The target is an acetyltransferase from Gammaproteobacteria, and the chain used here may be a single domain of the full protein.

Target sequence: MVNSTPFGELKEKFKAHNIFFRFRTDEPRHKDTDLIRYESGRIIEPYTAFVEGSNVFTMGSFSYSCTAGLPVNTEVGRYCSIAGGLKVLGVRHPYEWLTTSSSTYDRFSLFFKQYCLDNNIEAKYYRRPTNESISGRKDGIIIDHDVWIGANVVLKSNIHIGTGAVIAANAVVTKDVPPYAIVGGNPAKLIKYRFNNVQIERLLESQWWRYAFPDIQQLDITDIERFLSEFGDKQHELAAFEPKPLIL

Starting binder, a 68-residue miniprotein: MDTRTFRITRKNRKRALKRIKEFLEANGASEKIIKRILKAVPSKTGWLTIRRVRGKNGIDFKLTLVKD

The predicted pose of the binder on its target:
Amino acid sequence: MVNSTPFGELKEKFKAHNIFFRFRTDEPRHKDTDLIRYESGRIIEPYTAFVEGSNVFTMGSFSYSCTAGLPVNTEVGRYCSIAGGLKVLGVRHPYEWLTTSSSTYDRFSLFFKQYCLDNNIEAKYYRRPTNESISGRKDGIIIDHDVWIGANVVLKSNIHIGTGAVIAANAVVTKDVPPYAIVGGNPAKLIKYRFNNVQIERLLESQWWRYAFPDIQQLDITDIERFLSEFGDKQHELAAFEPKPLIL
Amino acid sequence: MDTRTFRITRKNRKRALKRIKEFLEANGASEKIIKRILKAVPSKTGWLTIRRVRGKNGIDFKLTLVKD
Repeated sequence: MVNSTPFGELKEKFKAHNIFFRFRTDEPRHKDTDLIRYESGRIIEPYTAFVEGSNVFTMGSFSYSCTAGLPVNTEVGRYCSIAGGLKVLGVRHPYEWLTTSSSTYDRFSLFFKQYCLDNNIEAKYYRRPTNESISGRKDGIIIDHDVWIGANVVLKSNIHIGTGAVIAANAVVTKDVPPYAIVGGNPAKLIKYRFNNVQIERLLESQWWRYAFPDIQQLDITDIERFLSEFGDKQHELAAFEPKPLIL
Repeated sequence: MDTRTFRITRKNRKRALKRIKEFLEANGASEKIIKRILKAVPSKTGWLTIRRVRGKNGIDFKLTLVKD
């Protein structure tokens, strides 16, 4: 269920869970009467920032989103950096039917309803799209951990972006992105992987994003081979970061 | 929300299936779910991500393959 709730009813919960709406201050950017949109059951970890827009969604610690363009059923892991201007492609129209016009399936748009009102008639013979792309119903966008999304990226709906991926600015992403891949262009294509296959497997197995950033910082984060060795040796001395999230 | 990504190759397939089974067991998968998921693991070389999700009858899993 999608909720539209005045910010004033939620602001103490956001404050209590260290969920922020600006980069540099804890001053909210919403008035108490501004509506916050969210899907019921979203899980927001602390130390996150929703820097633009009025949608909130599942987001892991140490991540931020600078875009208004992600839908409320989005899920974002930890350590993600999402730049502004992101758009998600809408549903396609049925180019295989008589017409691409939504007049055959849109019961709600005012300009269609106004025609019926003006002519004192009721439209009854709507069609139901059977293709997920036309109907607009599908699983949300899934962004795993340590993902960097550059400015003005366009995502197809229902995209899965793997841990460690980098999406170049202005990319149009139409397919799922594998872990640690750098992709760019329109349509986005693989540019390279950040690391070799063995290193990627070791990073994924390490689950390093389960730990808070000060613990990770003390290891050699600039040399992936040294990091993996040091983390392997030190991991038993570290506690995984498991904060209490806000559940909406 | 546990997500795990595995490297799948022709050479490592048997070992990968064992590791996938262990991951599913650690994440509460029933024997029925495990059998279904292991059968659904693609034969193609690539990166397989398994994500724990809420299904109709509790815990379920979604598979994503990105082929080489």

The site on the target is built largely from loops, which contribute Glu75, Asp139, Ile142, Asp144, His160, Gly162 and the stretch from Asp176 to Pro179. It also takes in a helical face bearing Asn197, Ile200, Glu201, Leu204 and Glu205, followed by Gln207. All structures and effects on binding described here are computed, not measured. Every swap is made in the binder, and each variant is compared with the working design, the best one up to that point.

## Variant 1: Val66→Trp

Val66 lies in the binder's third strand. Its contacts are unknown, because the starting design cannot be placed on the target with confidence. The swap is favored by the calculation and gives the first new working design. Trp66 rests against the target's His160, Gly162, Asp176, Val177, Pro178 and Pro179. Its broad indole ring probably suits this surface, where glycine leaves room and prolines offer rigid, nonpolar faces.

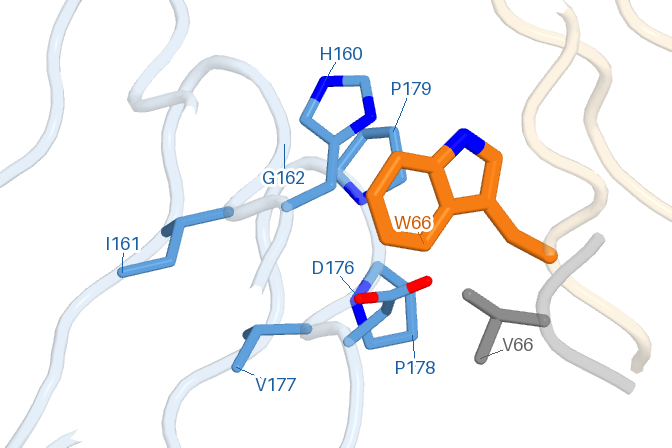
Val66→Trp near the target's His160, Gly162 and Asp176 to Pro179, with the old side chain in gray, the new one in orange and target residues in blue. In every panel, a dashed line is a polar contact in that particular model; the text follows the consensus of the predictions, so the two can differ.

## Variant 2: Thr49→Asn

Thr49, in the second strand, sits against the target's His160. Asparagine here is predicted to be very helpful and is carried forward. Asn49 touches the same histidine, so the contacts leave the large gain unexplained.

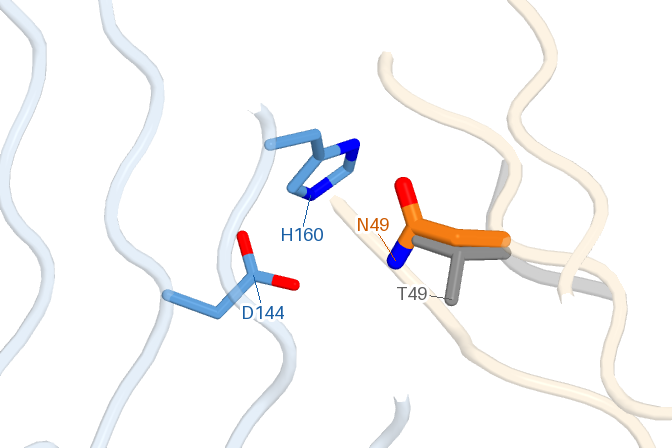
Thr49→Asn beside the target's Asp144 and His160.

## Variant 3: Thr64→Val

Thr64, in the third strand, both leans on the target's His160 and hydrogen-bonds to it. The calculation strongly disfavors the swap. Val64 still touches the histidine, but the hydrogen bond is gone and the binder shifts on the target. Valine is close to threonine in size and shape, which points to the missing hydroxyl as the cause.

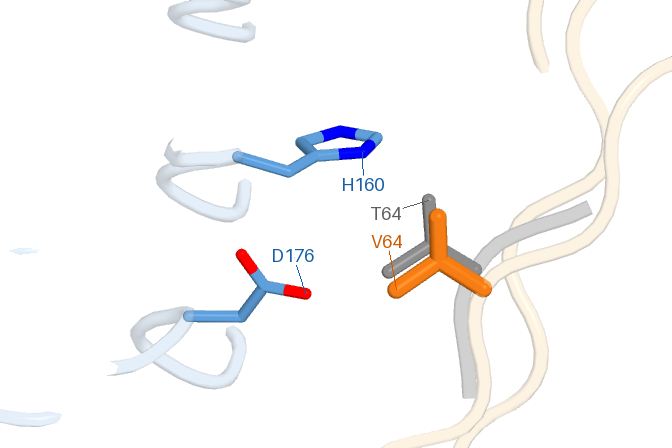
Thr64→Val with the target's His160 and Asp176.

## Variant 4: Lys62→Arg

Lys62, on the same strand, forms a salt bridge with the target's Asp139. Arginine is predicted to be harmless but no improvement, and lysine stays. Arg62 makes the same bridge, suggesting that either positive group can serve this aspartate.

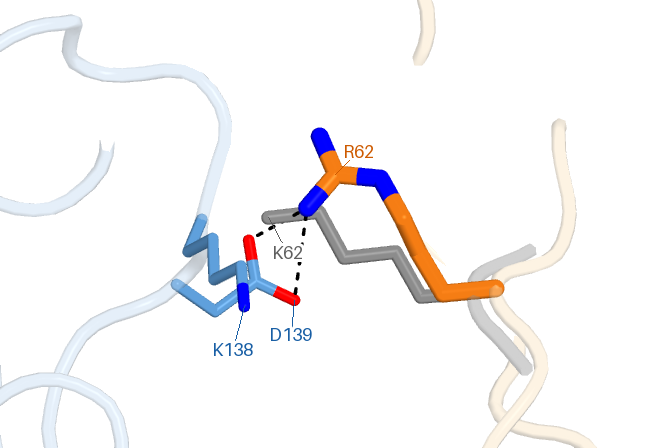
Lys62→Arg near the target's Lys138 and Asp139.

## Variant 5: Arg51→Leu

Arg51, in the second strand, pairs with the target's Glu75 and lies against its Ile142. The calculation is indifferent to leucine, which is not adopted. Leu51 keeps the Ile142 contact but cannot form the salt bridge. Elsewhere, the binder's Asn49 gains a hydrogen bond to the target's Asp144, and its Lys62 leaves Asp139 for Ile142. The retained nonpolar contact and these adjustments may offset the lost charge pairs.

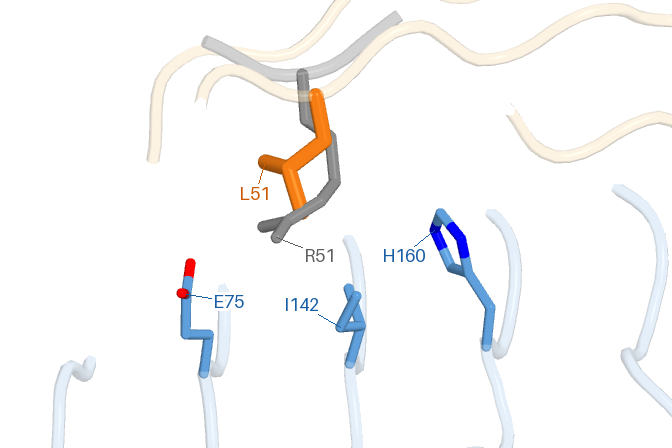
Arg51→Leu among the target's Glu75, Ile142 and His160.

## Variant 6: Trp66→Val

In the working design, Trp66 covers the target's His160, Gly162 and Asp176 to Pro179, and hydrogen-bonds to the backbone of Val177. Returning to valine is predicted to be harmful, so tryptophan remains. Val66 reaches only Asp176 and Pro178, and the binder's Thr64 loses its hydrogen bond to His160. New contacts from the binder's Thr5, Trp47 and Asn49 apparently do not compensate. The large ring thus seems to matter even with Asn49 present.

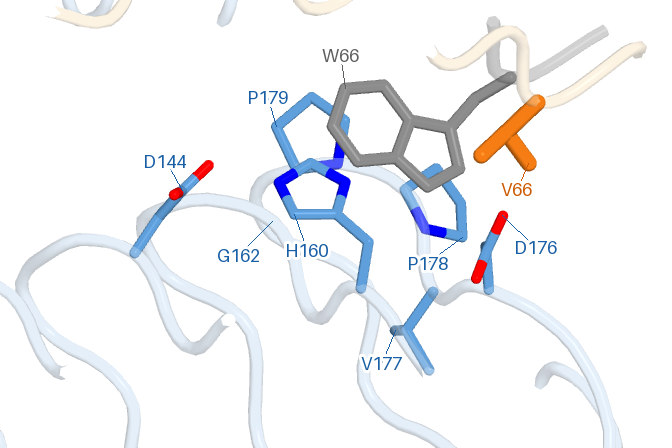
Trp66→Val with the target's His160, Gly162 and Asp176 to Pro179.

## Variant 7: Asn12→Lys

Asn12, in the binder's first helix, has no persistent partner on the target. The swap makes no appreciable difference to the prediction and is set aside. Lys12 finds no partner either, and the bridge from the binder's Lys62 to the target's Asp139 lapses. Simply adding positive charge near an acidic surface appears insufficient.

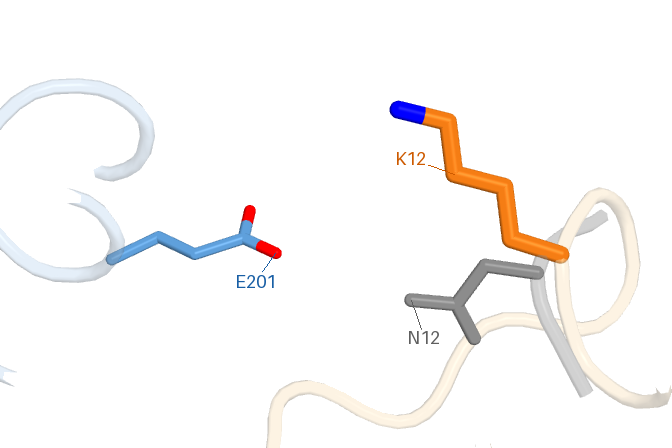
Asn12→Lys and the target's Glu201.

## Variant 8: Arg51→Gln

This variant returns to Arg51, which engages the target's Glu75 by charge and Ile142 by packing. Glutamine is strongly disfavored by the calculation, and arginine is retained. Gln51 hydrogen-bonds to Glu75 but loses Ile142, which the binder's Lys62 now touches. Since leucine is tolerated without any salt bridge, the likelier problem is the loss of nonpolar contact from this position. Arginine's long aliphatic stem can supply it, as leucine does.

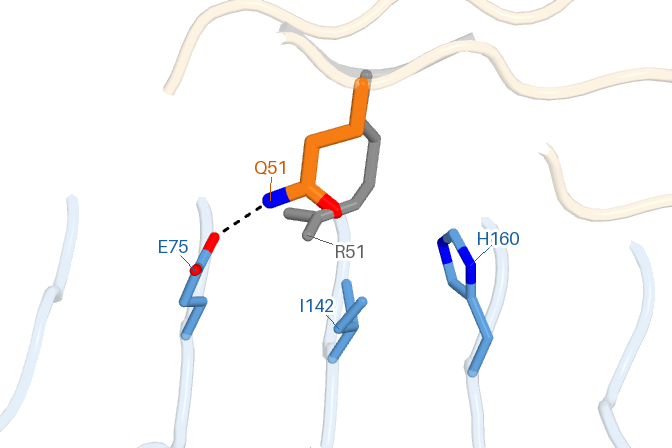
Arg51→Gln among the target's Glu75, Ile142 and His160.

## Variant 9: Arg19→Ile

Arg19 extends from the first helix to form a salt bridge with the target's Glu205. Isoleucine is predicted to be neutral and is not carried forward. Ile19 makes no lasting contact, while the binder's Arg51 gains a bridge to the target's Asp144. The Glu205 pairing may be worth little, or the new bridge may make up for it.

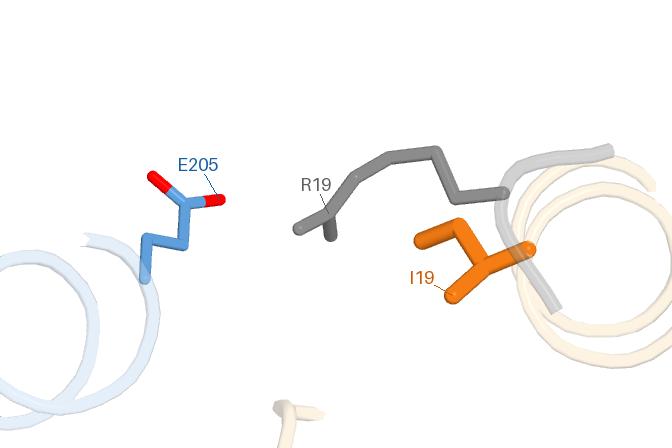
Arg19→Ile and the target's Glu205.

## Variant 10: Arg4→Met

Arg4, in the first strand, also pairs with the target's Glu205. The calculation neither favors nor disfavors methionine, so the working design stands. Met4 only grazes the target's Gln207. Elsewhere, the binder's Arg54 hydrogen-bonds to the backbone of the target's Ser40 but approaches the similarly charged Arg42. The lost bridge seems dispensable, perhaps because Arg19 still serves Glu205.

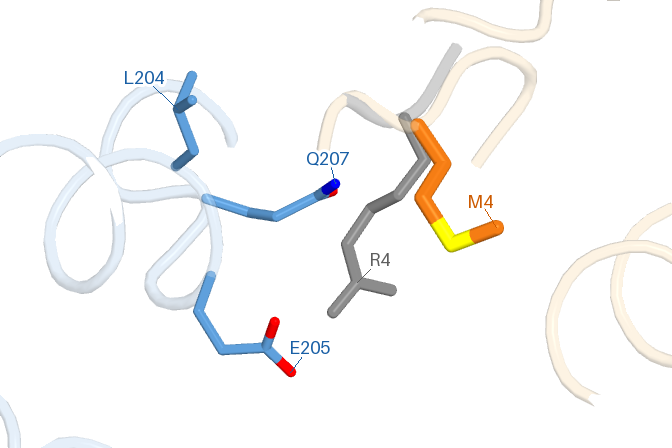
Arg4→Met near the target's Leu204, Glu205 and Gln207.

## Variant 11: Arg19→Lys

Arg19, with its bridge to the target's Glu205, is now exchanged for a shorter basic residue. The swap is predicted to be harmless, without benefit, and is not kept. Lys19 preserves the bridge, although the binder's Arg4 loses its own to that glutamate. Together with the isoleucine result, this suggests that position 19 is permissive.

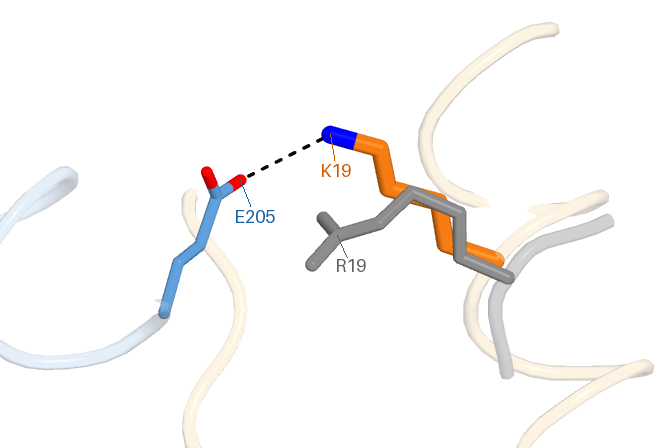
Arg19→Lys and the target's Glu205.

## Variant 12: Trp47→Tyr

Trp47, in the second strand, lies against the target's Pro179, Ile200, Glu201 and Leu204. Tyrosine is favored by the calculation and joins the working design. Tyr47 keeps the nonpolar partners and releases Glu201, which now takes a hydrogen bond from the binder's Asn12 and a salt bridge from its Arg15. The binder's Arg4 moves from Glu205 to Gln207. The smaller ring plausibly covers the hydrophobic patch while leaving the glutamate free for polar partners.

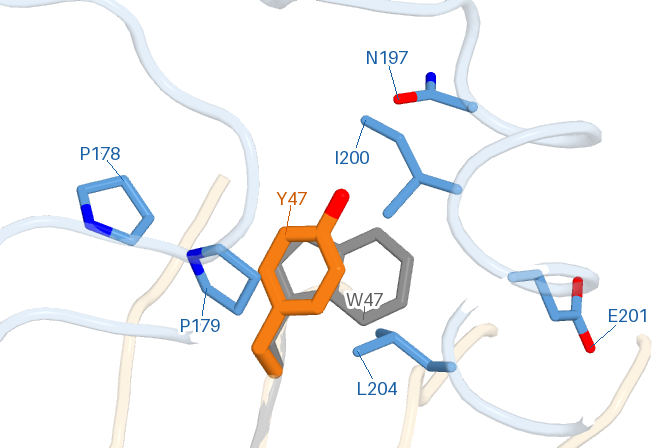
Trp47→Tyr with the target's Pro179, Ile200, Glu201 and Leu204.

## Variant 13: Lys62→Arg

Lys62 still pairs with the target's Asp139, and arginine is tried again, now with Tyr47 in place. The predicted effect is negligible, and lysine is kept. Arg62 forms the bridge and also presses against the aspartate, but the added contact brings no evident advantage.

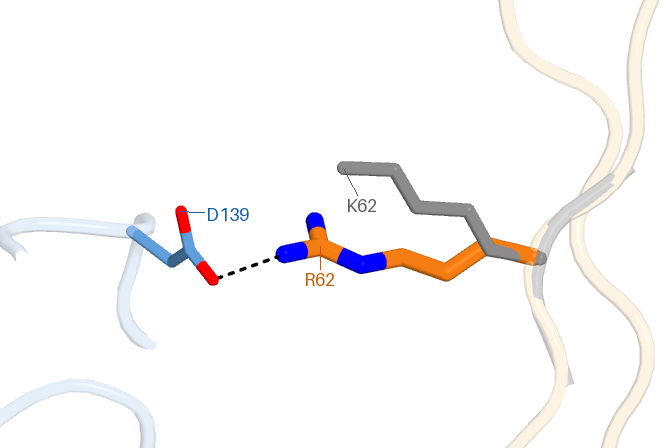
Lys62→Arg beside the target's Asp139.

## Variant 14: Tyr47→Pro

The binder's Tyr47 spans the target's Pro179, Ile200 and Leu204. Proline is predicted to be very harmful and is discarded. Pro47 touches only Pro179, although the binder's Arg7 gains a hydrogen bond and packing with the target's Asn197. Uncovering Ile200 and Leu204 is a likely cost. Proline also lacks a backbone NH and may disturb the strand.

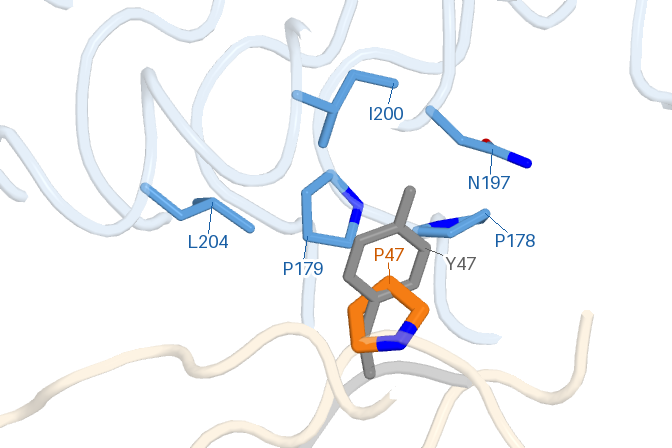
Tyr47→Pro near the target's Pro179, Asn197, Ile200 and Leu204.

## Variant 15: Thr64→Ile

Thr64, which hydrogen-bonds to the target's His160 and rests on it, is replaced by a larger branched residue. The calculation disfavors this by a wide margin, and threonine stays. Like valine, Ile64 touches the histidine but cannot hydrogen-bond to it. Both results suggest that nonpolar bulk is no substitute for the hydroxyl.

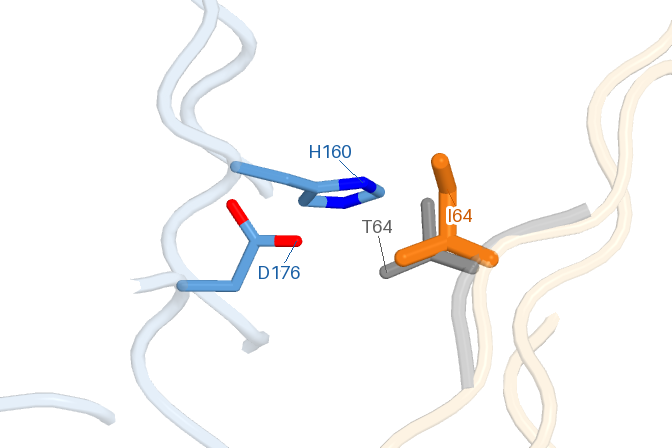
Thr64→Ile with the target's His160 and Asp176.

## Variant 16: Ala16→Gln

Ala16, in the first helix, makes no consistent contact with the target. Glutamine is predicted to be helpful and is adopted. Gln16 hydrogen-bonds to the target's Glu201 and Glu205, which lie a helical turn apart. Its longer side chain probably spans a gap that alanine cannot, presenting an amide donor to the carboxylates.

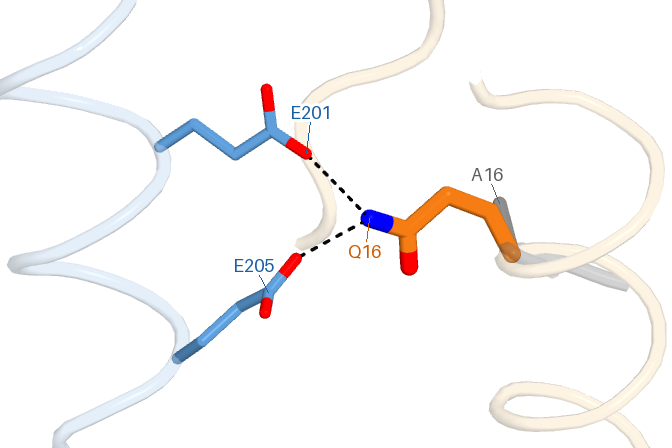
Ala16→Gln beside the target's Glu201 and Glu205.

## Variant 17: Arg7→Ile

Arg7, in the first strand, lies along the target's Glu201. Isoleucine is disfavored by the calculation and is not retained. Ile7 touches the target's Asn197, Glu201 and Leu204, while the binder's Asn12 adds packing on Glu201 and its Tyr47 reaches Pro178 and Tyr193. These broader contacts do not account for the decline. One possibility is that the acidic surroundings suit a positive side chain better than a hydrophobic one.

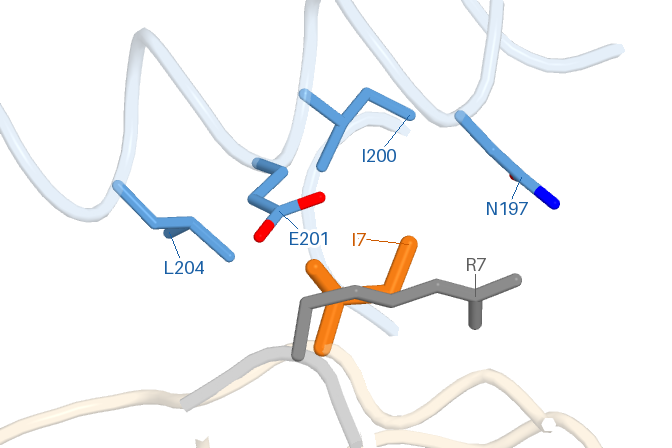
Arg7→Ile among the target's Asn197, Ile200, Glu201 and Leu204.

## The resulting design

The best design is variant 16, which carries Ala16→Gln/Trp47→Tyr/Thr49→Asn/Val66→Trp. The calculation favors it strongly over the starting binder and models its interface with confidence.

Final sequence: MDTRTFRITRKNRKRQLKRIKEFLEANGASEKIIKRILKAVPSKTGYLNIRRVRGKNGIDFKLTLWKD

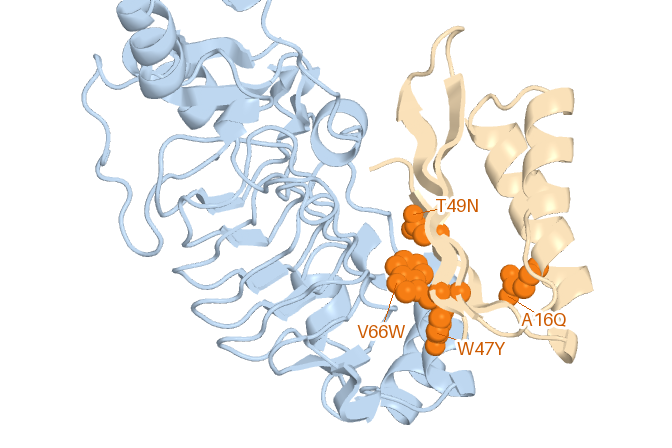
The whole final complex, with the target in pale blue, the binder in pale orange and side chains that differ from the start as orange spheres.

## What this target wants

The predictions favor aromatic side chains on the binder's strands. Tryptophan at position 66 covers the target's His160, Gly162 and Asp176 to Pro179, while tyrosine at 47, preferred to tryptophan, covers Pro179, Ile200 and Leu204. Around the target's His160, they favor threonine at 64, apparently for its hydrogen bond, and asparagine at 49, for reasons that remain unclear. Position 51 appears to need a side chain that packs on the target's Ile142, whether arginine or leucine.

The target's Glu201 and Glu205 are best met, in these models, by glutamine at binder position 16, alongside Asn12, Arg15 and Arg7. Individual salt bridges seem less decisive: positions 4 and 19 each tolerate losing theirs, and 62 accepts lysine or arginine.

The predictions argue against valine at 66, proline at 47, valine or isoleucine at 64, glutamine at 51 and isoleucine at 7.